The target is shikimate kinase from Eubacteriales: MNHIILIGFMGAGKTSVGQALARDMQLTFADTDERIEAQQKKKINDIFAQYGEAYFRDLETDMLHQLQTEEQRLVISVGGGLPVRRENRELLRKLGTVVYLQAQVETLVGRLRGDTTRPKLAGGDLREKIETLMQQREAFYLEAAQLLVATDKKSVKNIIKEIEDYVL

The starting design is a 67-residue minibinder: EPTALELFQYLRRVANAPSPEELREIAKEFRERFKGSPDEPLVEGLLEGDPEAIKKQVRSYMGFFLR

Predicted complex (target, then binder):
């Protein structure tokens, strides 16, 4: 199927944009992190704690293989680290149109500081951590994407219109 | 002086340490590198306890931040 796949850093709005886009296009929304958690019956942080990062990255790749047999067109949100693996970038391109939702570092910092579900992110120099991680990842997002959508100062409605104009 | 890149590198080294002895050596280096930095409280908190607890704490933090 020619899915619509949203990539980008955590806090970029992949969930809210993806849900709105799926609703507007009458497609199902899927989140790969949620599917992994459901299949493993375990939260991602506990998967990391028990099995480590490499194991989780393998689960991400396995999820992309599973999506190849999906019988309905989806709007798919993937985790921020998923596009780092070259094999995953290749699988994403086979799955459909990859859209990079780009947000400025300051926007990401503001959203993550307000996220009480991740309390350990509040310590130290959060801005430097996010900036460094984005600098490591953005080249992979740019390589994987067919469409880059800058999200700052845009409504969700305008963002989904940009995506729809590209894919319709 | 220590950078976020150095932080991520130490986190991965601790998370993947092949033995408790090597983990303790990495942890000693990690503490020293971040002594006096804004991240010192984070590093000290992650390195509390025995090697198994430290490994799980570091891996859990990576799951919050690096997923």
């Amino acid at each position: 199927m020619n899915h619509i796949i949203l990539i980008g850093f955590m806090g970029a709005g992949k969930t809210s944009v993806g849900q709105a886009l799926a609703r507007d296009m009458q497609l199902t929304f899927a989140d790969t992190d949620e599917r992994i958690e459901a299949q493993q019956k375990k939260k991602i942080n506990d998967i990391f704690a028990q099995y480590g990062e490499a194991y989780f990255r393998d689960l991400e790749t396995d999820m992309l293989h599973q999506l190849q047999t999906e019988e309905q067109r989806l709007v798919i949100s993937v985790g921020g680290g998923l596009p780092v693996r070259r094999e995953n970038r290749e699988l994403l391109r086979k799955l459909g149109t990859v859209v990079y939702l780009q947000a400025q570092v300051e926007t990401l910092v503001g959203r993550l500081r307000g996220d009480t579900t991740r309390p350990k992110l509040a310590g130290g120099d959060l801005r430097e951590k996010i900036e460094t991680l984005m600098q490591q990842r953005e080249a992979f997002y740019l390589e994987a994407a067919q469409l880059l959508v800058a999200t700052d100062k845009k409504s969700v409605k305008n963002i989904i219109k940009e995506i729809e104009d590209y894919v319709l | 002086e220590p950078t976020a890149l150095e932080l991520f590198q130490y986190l991965r080294r601790v998370a993947n340490a092949p033995s408790p002895e090597e983990l303790r050596e990495i942890a000693k280096e990690f503490r020293e590198r971040f002594k006096g930095s804004p991240d010192e409280p984070l590093v000290e908190g992650l390195l509390e306890g025995d090697p198994e607890a430290i490994k799980k704490q570091v891996r859990s933090y990576m799951g919050f931040f690096l997923r």

The binder meets the kinase mainly through its first and fourth helices. Helix 1 lies against the target's Glu128, Lys129, Thr132 and Leu133. Helix 4 and the terminal residue reach from the target's Asn45, Phe48 and Arg57 across to Arg118, Lys120 and Leu121.

Every structure and binding change here is a computational prediction, not an observation. Each variant is compared with the template, the best design up to that point, and all mutations are in the binder.

## Variant 1: Asp39Trp and Arg59Val

Asp39 forms a salt bridge with the target's Lys129, while Arg59 rests on its Phe48, Ala49 and Gly52. Replacing both is likely a major setback. No reliable pose emerges, perhaps because tryptophan cannot pair with the lysine and valine has little reach.

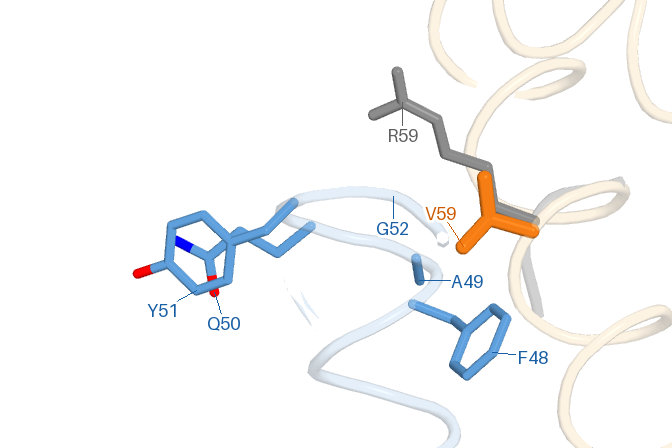
Arg59Val overlaid on the template's pose near Phe48, Ala49 and Gly52, with the old side chain gray, the new one orange and the target blue. Throughout, dashed lines are the polar contacts of just the one model drawn; only those that persist from model to model count as bonds in the text.

## Variant 2: Lys56Arg and Leu66Phe

Lys56 grazes the target's Ala49. Leu66 touches its Leu133 and makes backbone hydrogen bonds to its Arg57 and Arg137. This variant is predicted to be the stronger binder and becomes the template. The contacts are unchanged, so they explain neither the gain nor which mutation supplies it.

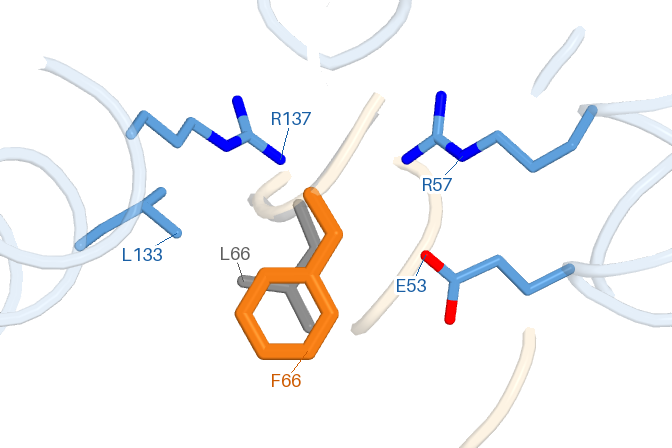
Leu66Phe beside the target's Arg57, Leu133 and Arg137.

## Variant 3: Leu7Phe, Pro38Ser and Met62Gln

Leu7 leans on the target's Lys129, Pro38 brushes its Gly124, and Met62 sits against its Phe48. Modelled recognition is far poorer, with no dependable pose. A polar glutamine may suit the aromatic ring less well, but any of the three could be responsible.

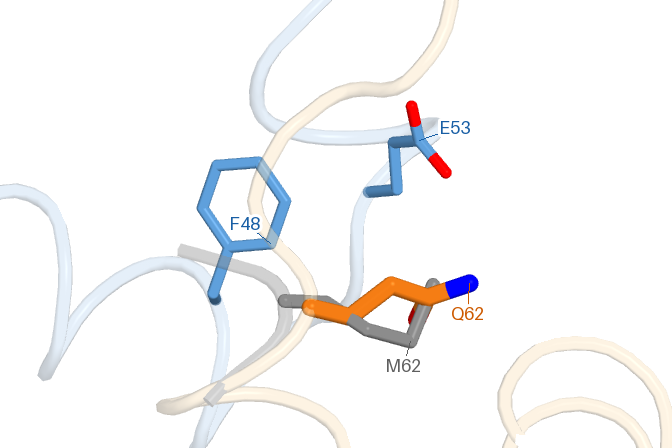
Met62Gln overlaid on the template's pose, near the target's Phe48 and Glu53.

## Variant 4: Ser60Phe, Phe65Met and Phe66Tyr

Ser60 skims the target's Asn45 and Ala49. Phe65 contacts its Leu121, Lys129 and Leu133, and Phe66 its Arg57, Leu133 and Arg137. The variant is expected to bind much less strongly.

The pose shifts: Phe60 meets the target's Leu112, Met65 keeps only Leu133, and Tyr66 moves onto Phe48, losing the bond to Arg137. The added bulk may not fit the original arrangement.

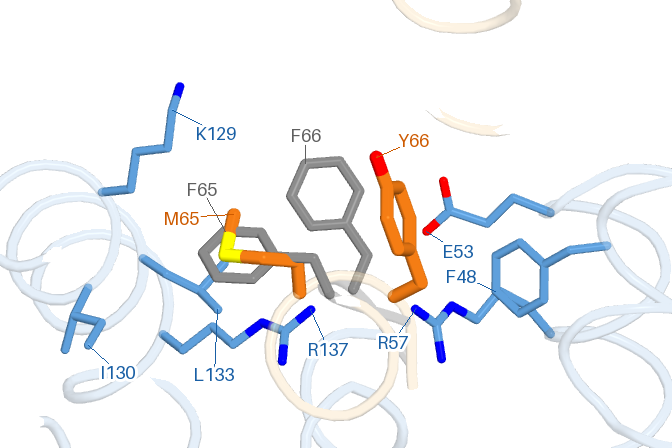
Phe65Met and Phe66Tyr with the target's Phe48, Arg57, Leu133 and Arg137.

## Variant 5: Ala4Leu, Arg59Lys and Arg67Lys

Ala4 nestles against the target's Glu128, Lys129 and Thr132, and Arg59 against Phe48, Ala49 and Gly52. Arg67 touches the target's Ile44 and hydrogen-bonds to Asn45, Arg57 and Gly81. The combination is likely a severe setback, and its placement is uncertain. The lysines preserve charge, so crowding at position 4 or the loss of arginine's shape may matter.

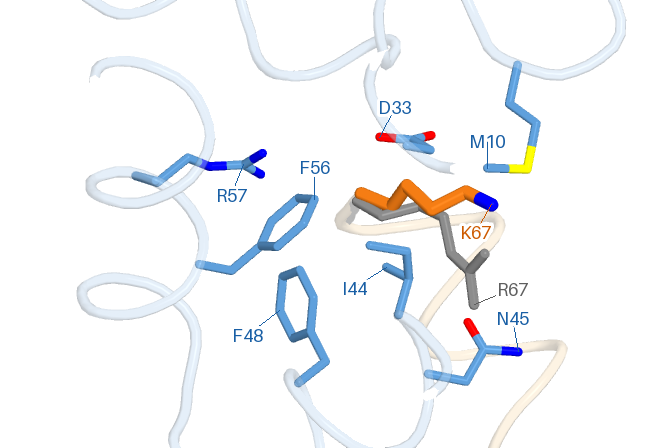
Arg67Lys among the target's Ile44, Asn45 and Arg57.

## Variant 6: Phe8Ala and Ser60Gly

Phe8 covers the target's Lys129, Thr132 and Leu133, while Ser60 hardly reaches Asn45 and Ala49. This variant is the weaker binder in the prediction.

Ala8 makes no lasting contact and Gly60 stays marginal. The binder's Arg59 leaves the target's Phe48, though Phe64 gains Pro119. Lost hydrophobic packing is a plausible cause, and glycine may also loosen the helix.

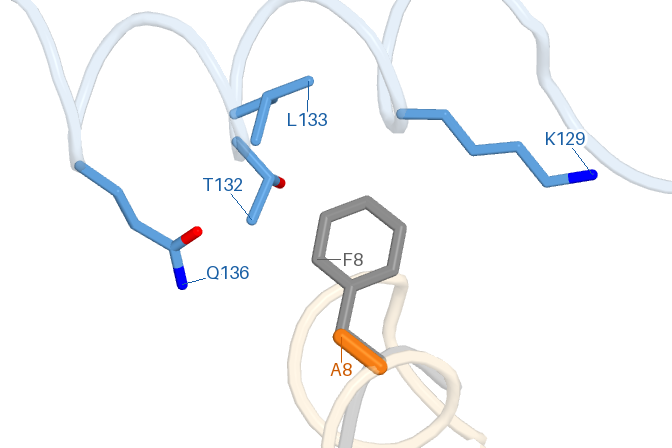
Phe8Ala facing the target's Lys129, Thr132 and Leu133.

## Variant 7: Leu7Glu, Arg59Leu and Arg67Tyr

Leu7 rests on the target's Lys129, Arg59 on the Phe48 patch, and Arg67 among Ile44, Asn45, Arg57 and Gly81. Predicted recognition is much poorer, and no convincing pose appears. Both arginines may be important, but neither is changed alone.

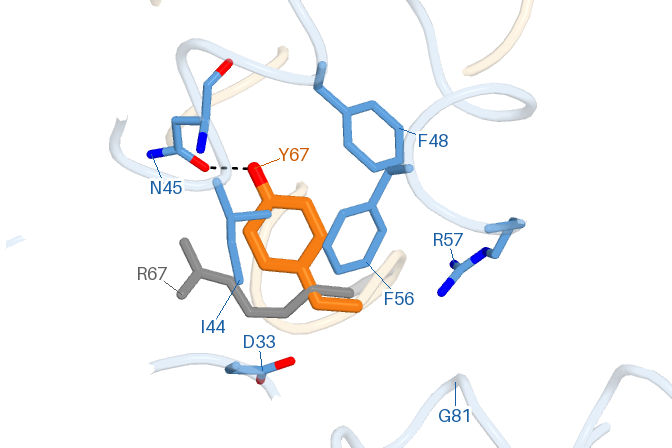
Arg67Tyr near the target's Ile44, Asn45, Arg57 and Gly81.

## Variant 8: Phe8Leu and Phe66Leu

Both phenylalanines touch the target's Leu133, and Phe8 also covers its Lys129 and Thr132. The variant seems, in the model, to bind about as strongly as the template.

Leu66 keeps the same contacts, while Leu8 only brushes the target's Thr132 and Gln136. The binder's Leu7 loses Lys129, and Pro38 settles on Gly124. Aromatic rings appear dispensable at these two positions.

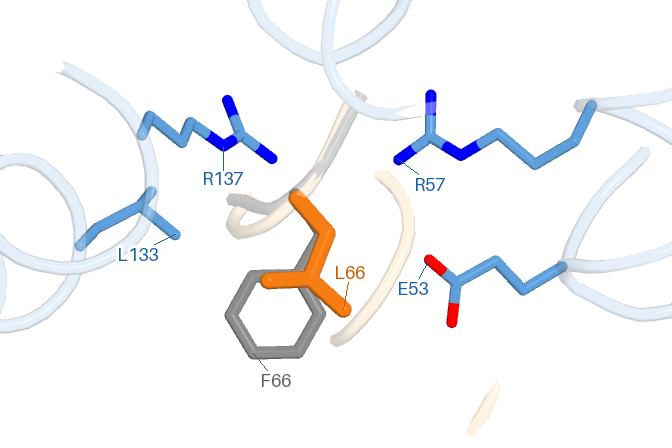
Phe66Leu beside the target's Arg57, Leu133 and Arg137.

## Variant 9: Asp39Met, Ser60Leu and Phe65Met

Asp39 bonds to the target's Lys129 and Gly124 backbone. Ser60 grazes its Asn45 and Ala49, and Phe65 contacts Leu121, Lys129 and Leu133. These mutations are likely a large step backward, leaving no trustworthy pose. Methionine cannot keep the salt bridge, though the other changes may contribute.

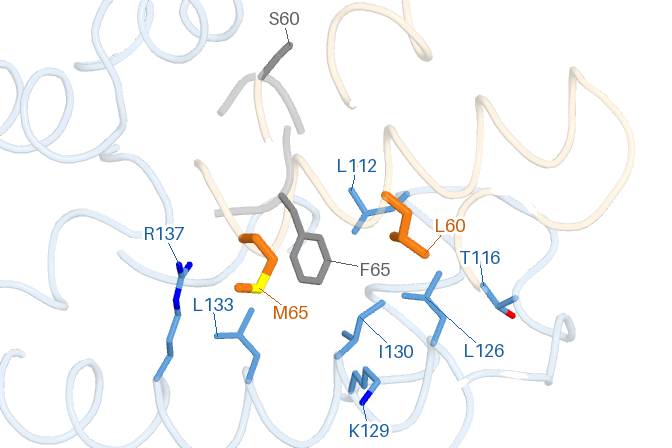
Phe65Met and Ser60Leu, with target residues including Lys129, Leu133 and Arg137.

## Variant 10: Phe64Glu

Phe64 lies against the target's Asn45, Arg118 and Lys120, with a backbone hydrogen bond to Asn45. The variant is computed to be the stronger binder and takes over as template.

Glu64 adds hydrogen bonds to the target's Asn45, Arg118 and Lys120 backbone, and reaches Leu121. A carboxylate probably suits this polar, positively charged pocket better than a ring that offers no conventional hydrogen bonds.

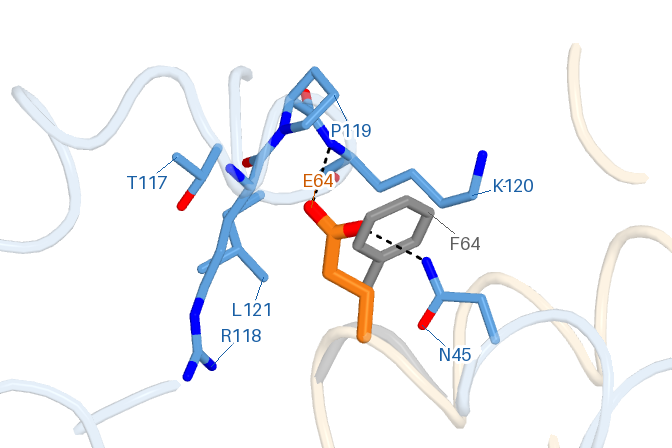
Phe64Glu with the target's Asn45, Arg118, Lys120 and Leu121.

## Variant 11: Tyr61Ile

Tyr61 lies along the target's Lys120 and hydrogen-bonds to its Lys129. With isoleucine, predicted recognition is far poorer and the pose is unresolved. The shorter, branched side chain lacks both the flat ring and the hydroxyl, which probably costs both interactions.

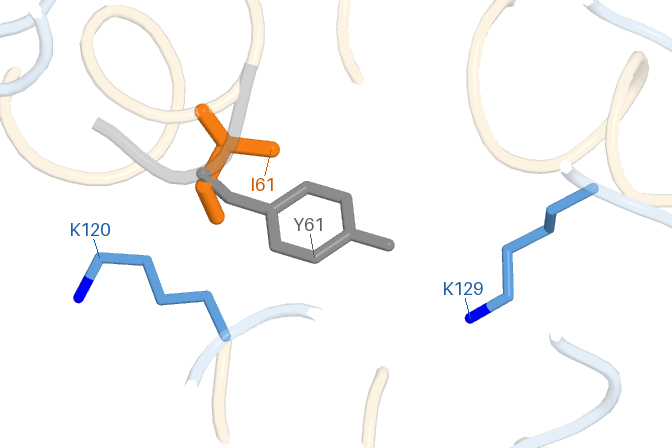
Tyr61Ile overlaid on the template's pose, near the target's Lys120 and Lys129.

## Variant 12: Glu52Asp

The binder's Glu52 has no persistent contact with the target. The variant is expected to bind about as strongly as the template. Asp52 also stays clear and keeps the charge, which may be why little changes.

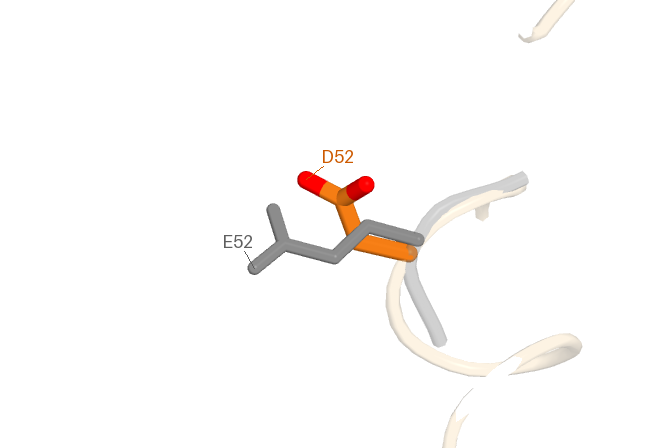
Glu52Asp, with no target residue close enough to show.

## Variant 13: Met62Gln

Met62 sits against the target's Phe48. Changing it alone to glutamine is likely a major setback.

Gln62 still touches the ring, but the binder's Ala4 loses Thr132, Phe8 loses Leu133, and Glu64 loses a hydrogen bond to Asn45. On this template, methionine may help seat the wider interface.

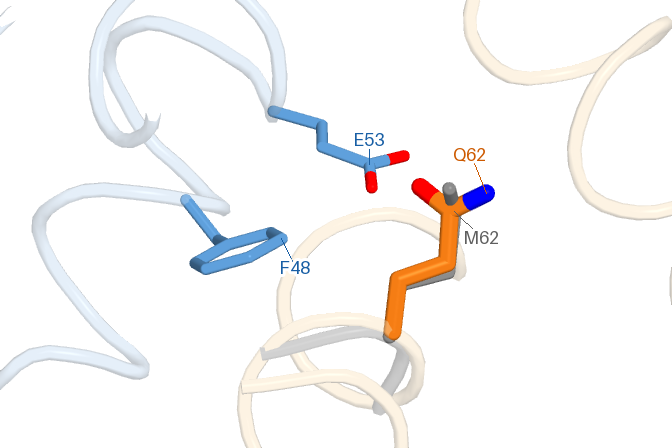
Met62Gln beside the target's Phe48 and Glu53.

## Variant 14: Leu7Phe, Arg12Tyr and Phe65Leu

Leu7 touches the target's Lys129, Arg12 forms a salt bridge with its Glu53, and Phe65 contacts its Met10, Leu121, Lys129 and Leu133. This variant is the stronger predicted binder and becomes the template.

Phe7 stays on Lys129, Tyr12 both packs against and hydrogen-bonds to Glu53, and Leu65 keeps Leu121 and Leu133. The binder's Asp39 gains a bond to the target's Asp125 backbone. The fit may be better overall, but no single mutation can take the credit.

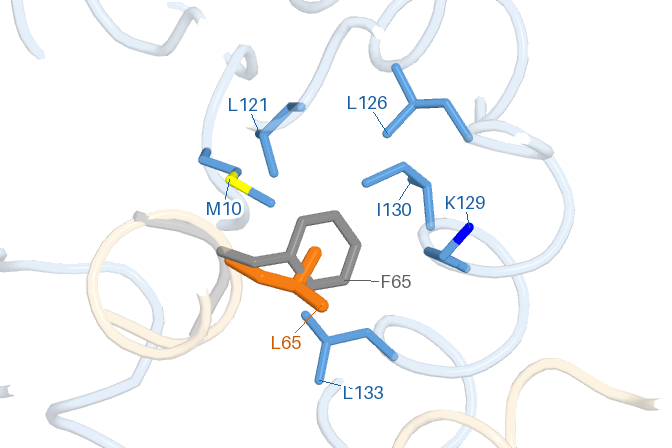
Phe65Leu among the target's Met10, Leu121, Lys129 and Leu133.

## Variant 15: Phe7Leu and Glu64Asp

Phe7 rests on the target's Lys129, and Glu64 hydrogen-bonds to its Asn45, Arg118, Lys120 and Leu121. Modelled recognition is far poorer, without a reliable pose. Earlier templates accommodate Leu7, so suspicion falls on aspartate, which may be too short to span the pocket.

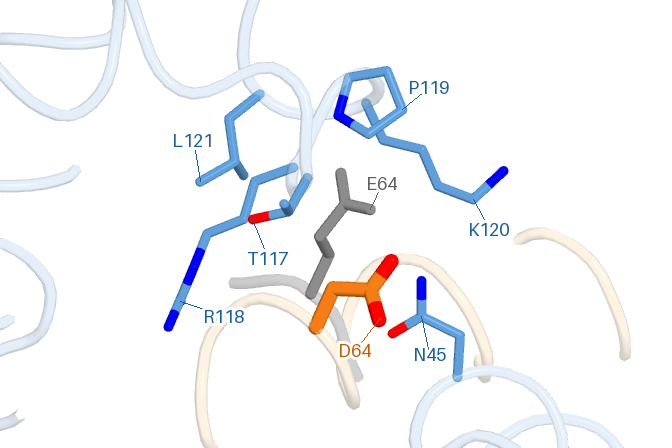
Glu64Asp overlaid on the template's pose, near the target's Asn45, Arg118, Lys120 and Leu121.

## Variant 16: Pro20Ala and Ser60Ala

Pro20 has no steady target contact, and Ser60 skims the target's Asn45, Ala49 and Lys120. Predicted binding is about as strong as the template's. The alanines reproduce that pattern, suggesting the serine hydroxyl adds little.

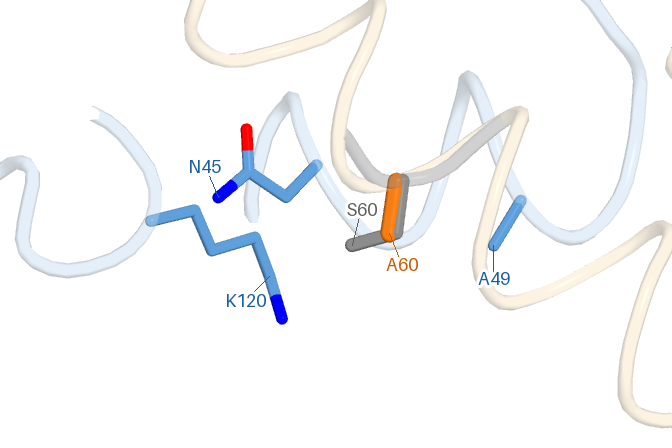
Ser60Ala near the target's Asn45, Ala49 and Lys120.

## Variant 17: Pro41Lys and Met62Gln

Pro41 makes no lasting target contact, while Met62 touches the target's Phe48. The pair is likely a wash.

Lys41 stays clear and Gln62 keeps Phe48, although the binder's Tyr12 lets go of Glu53. Glutamine's cost in variant 13 thus appears to depend on context. Either the newer template or Lys41 could cushion it, and the contacts do not say which.

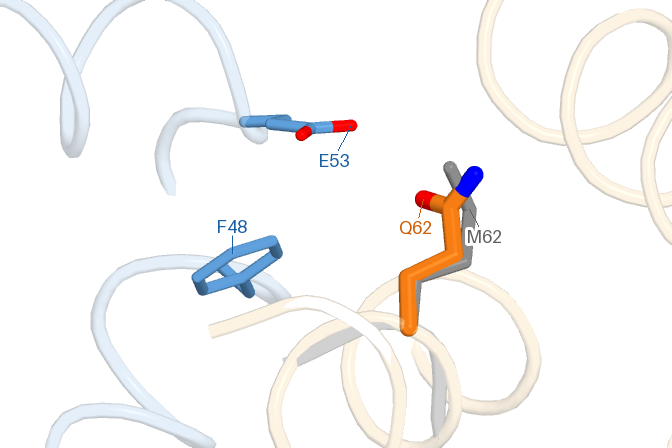
Met62Gln with the target's Phe48 and Glu53.

## Variant 18: Pro20Ala

Pro20, in helix 2, lies outside the interface. The variant is predicted to be neither stronger nor weaker. Ala20 gains no contact, consistent with a position that matters little to recognition.

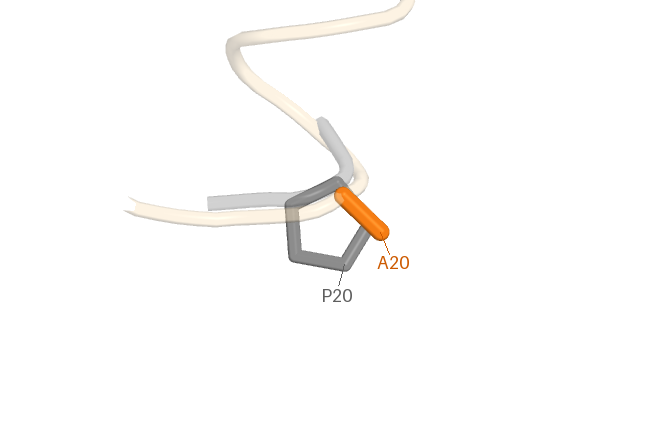
Pro20Ala, with no target residue near enough to draw.

## Variant 19: Pro20Ala, Leu23Ile and Ser60Ala

Pro20 and Leu23 make no steady target contacts, and Ser60 grazes the target's Asn45, Ala49 and Lys120. Computed recognition is intact. The replacements are just as peripheral, and the binder's Arg56 loses its packing on Ala49 at no evident cost.

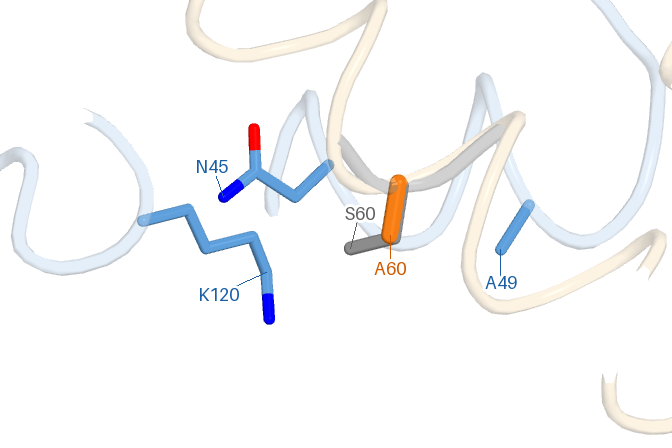
Ser60Ala beside the target's Asn45, Ala49 and Lys120.

## What this target wants

The best design overall is variant 14: EPTALEFFQYLYRVANAPSPEELREIAKEFRERFKGSPDEPLVEGLLEGDPEAIKRQVRSYMGELFR

It carries Leu7Phe, Arg12Tyr, Lys56Arg, Phe64Glu, Phe65Leu and Leu66Phe. It is predicted to bind far better than the starting design, with a confidently modelled interface.

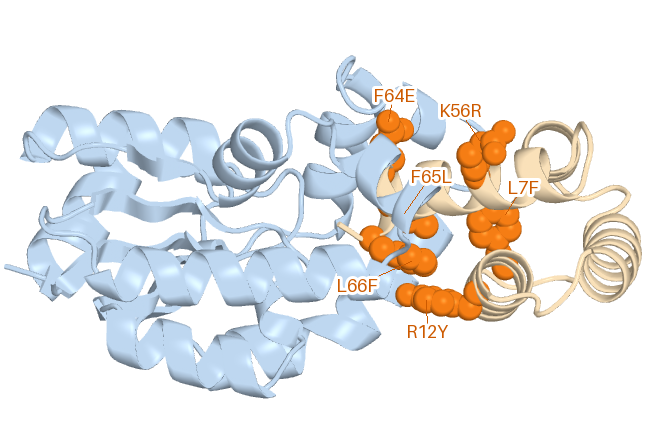
The final complex, with the target pale blue, the binder pale orange and side chains that differ from the start as orange spheres.

The predictions most clearly favor two residues in helix 4: glutamate at 64, bonding into the target's Asn45 and Arg118 to Leu121 loop, and tyrosine at 61, along its Lys120. They also favor hydrophobic side chains at 8, 65 and 66 around the target's Leu133, where leucine or phenylalanine can serve. Methionine at 62 is the safer partner for the target's Phe48.

Evidence from combined mutations supports Phe7 and an acidic Asp39 against the target's Lys129, Tyr12 against its Glu53, a small residue at 4, and arginines at 59 and 67.

The predictions argue against isoleucine at 61 and, less directly, against aspartate at 64, alanine at 8, methionine at 65 and bulk at 60. The substitutions tried at binder positions 20, 23 and 52, away from the interface, make little predicted difference.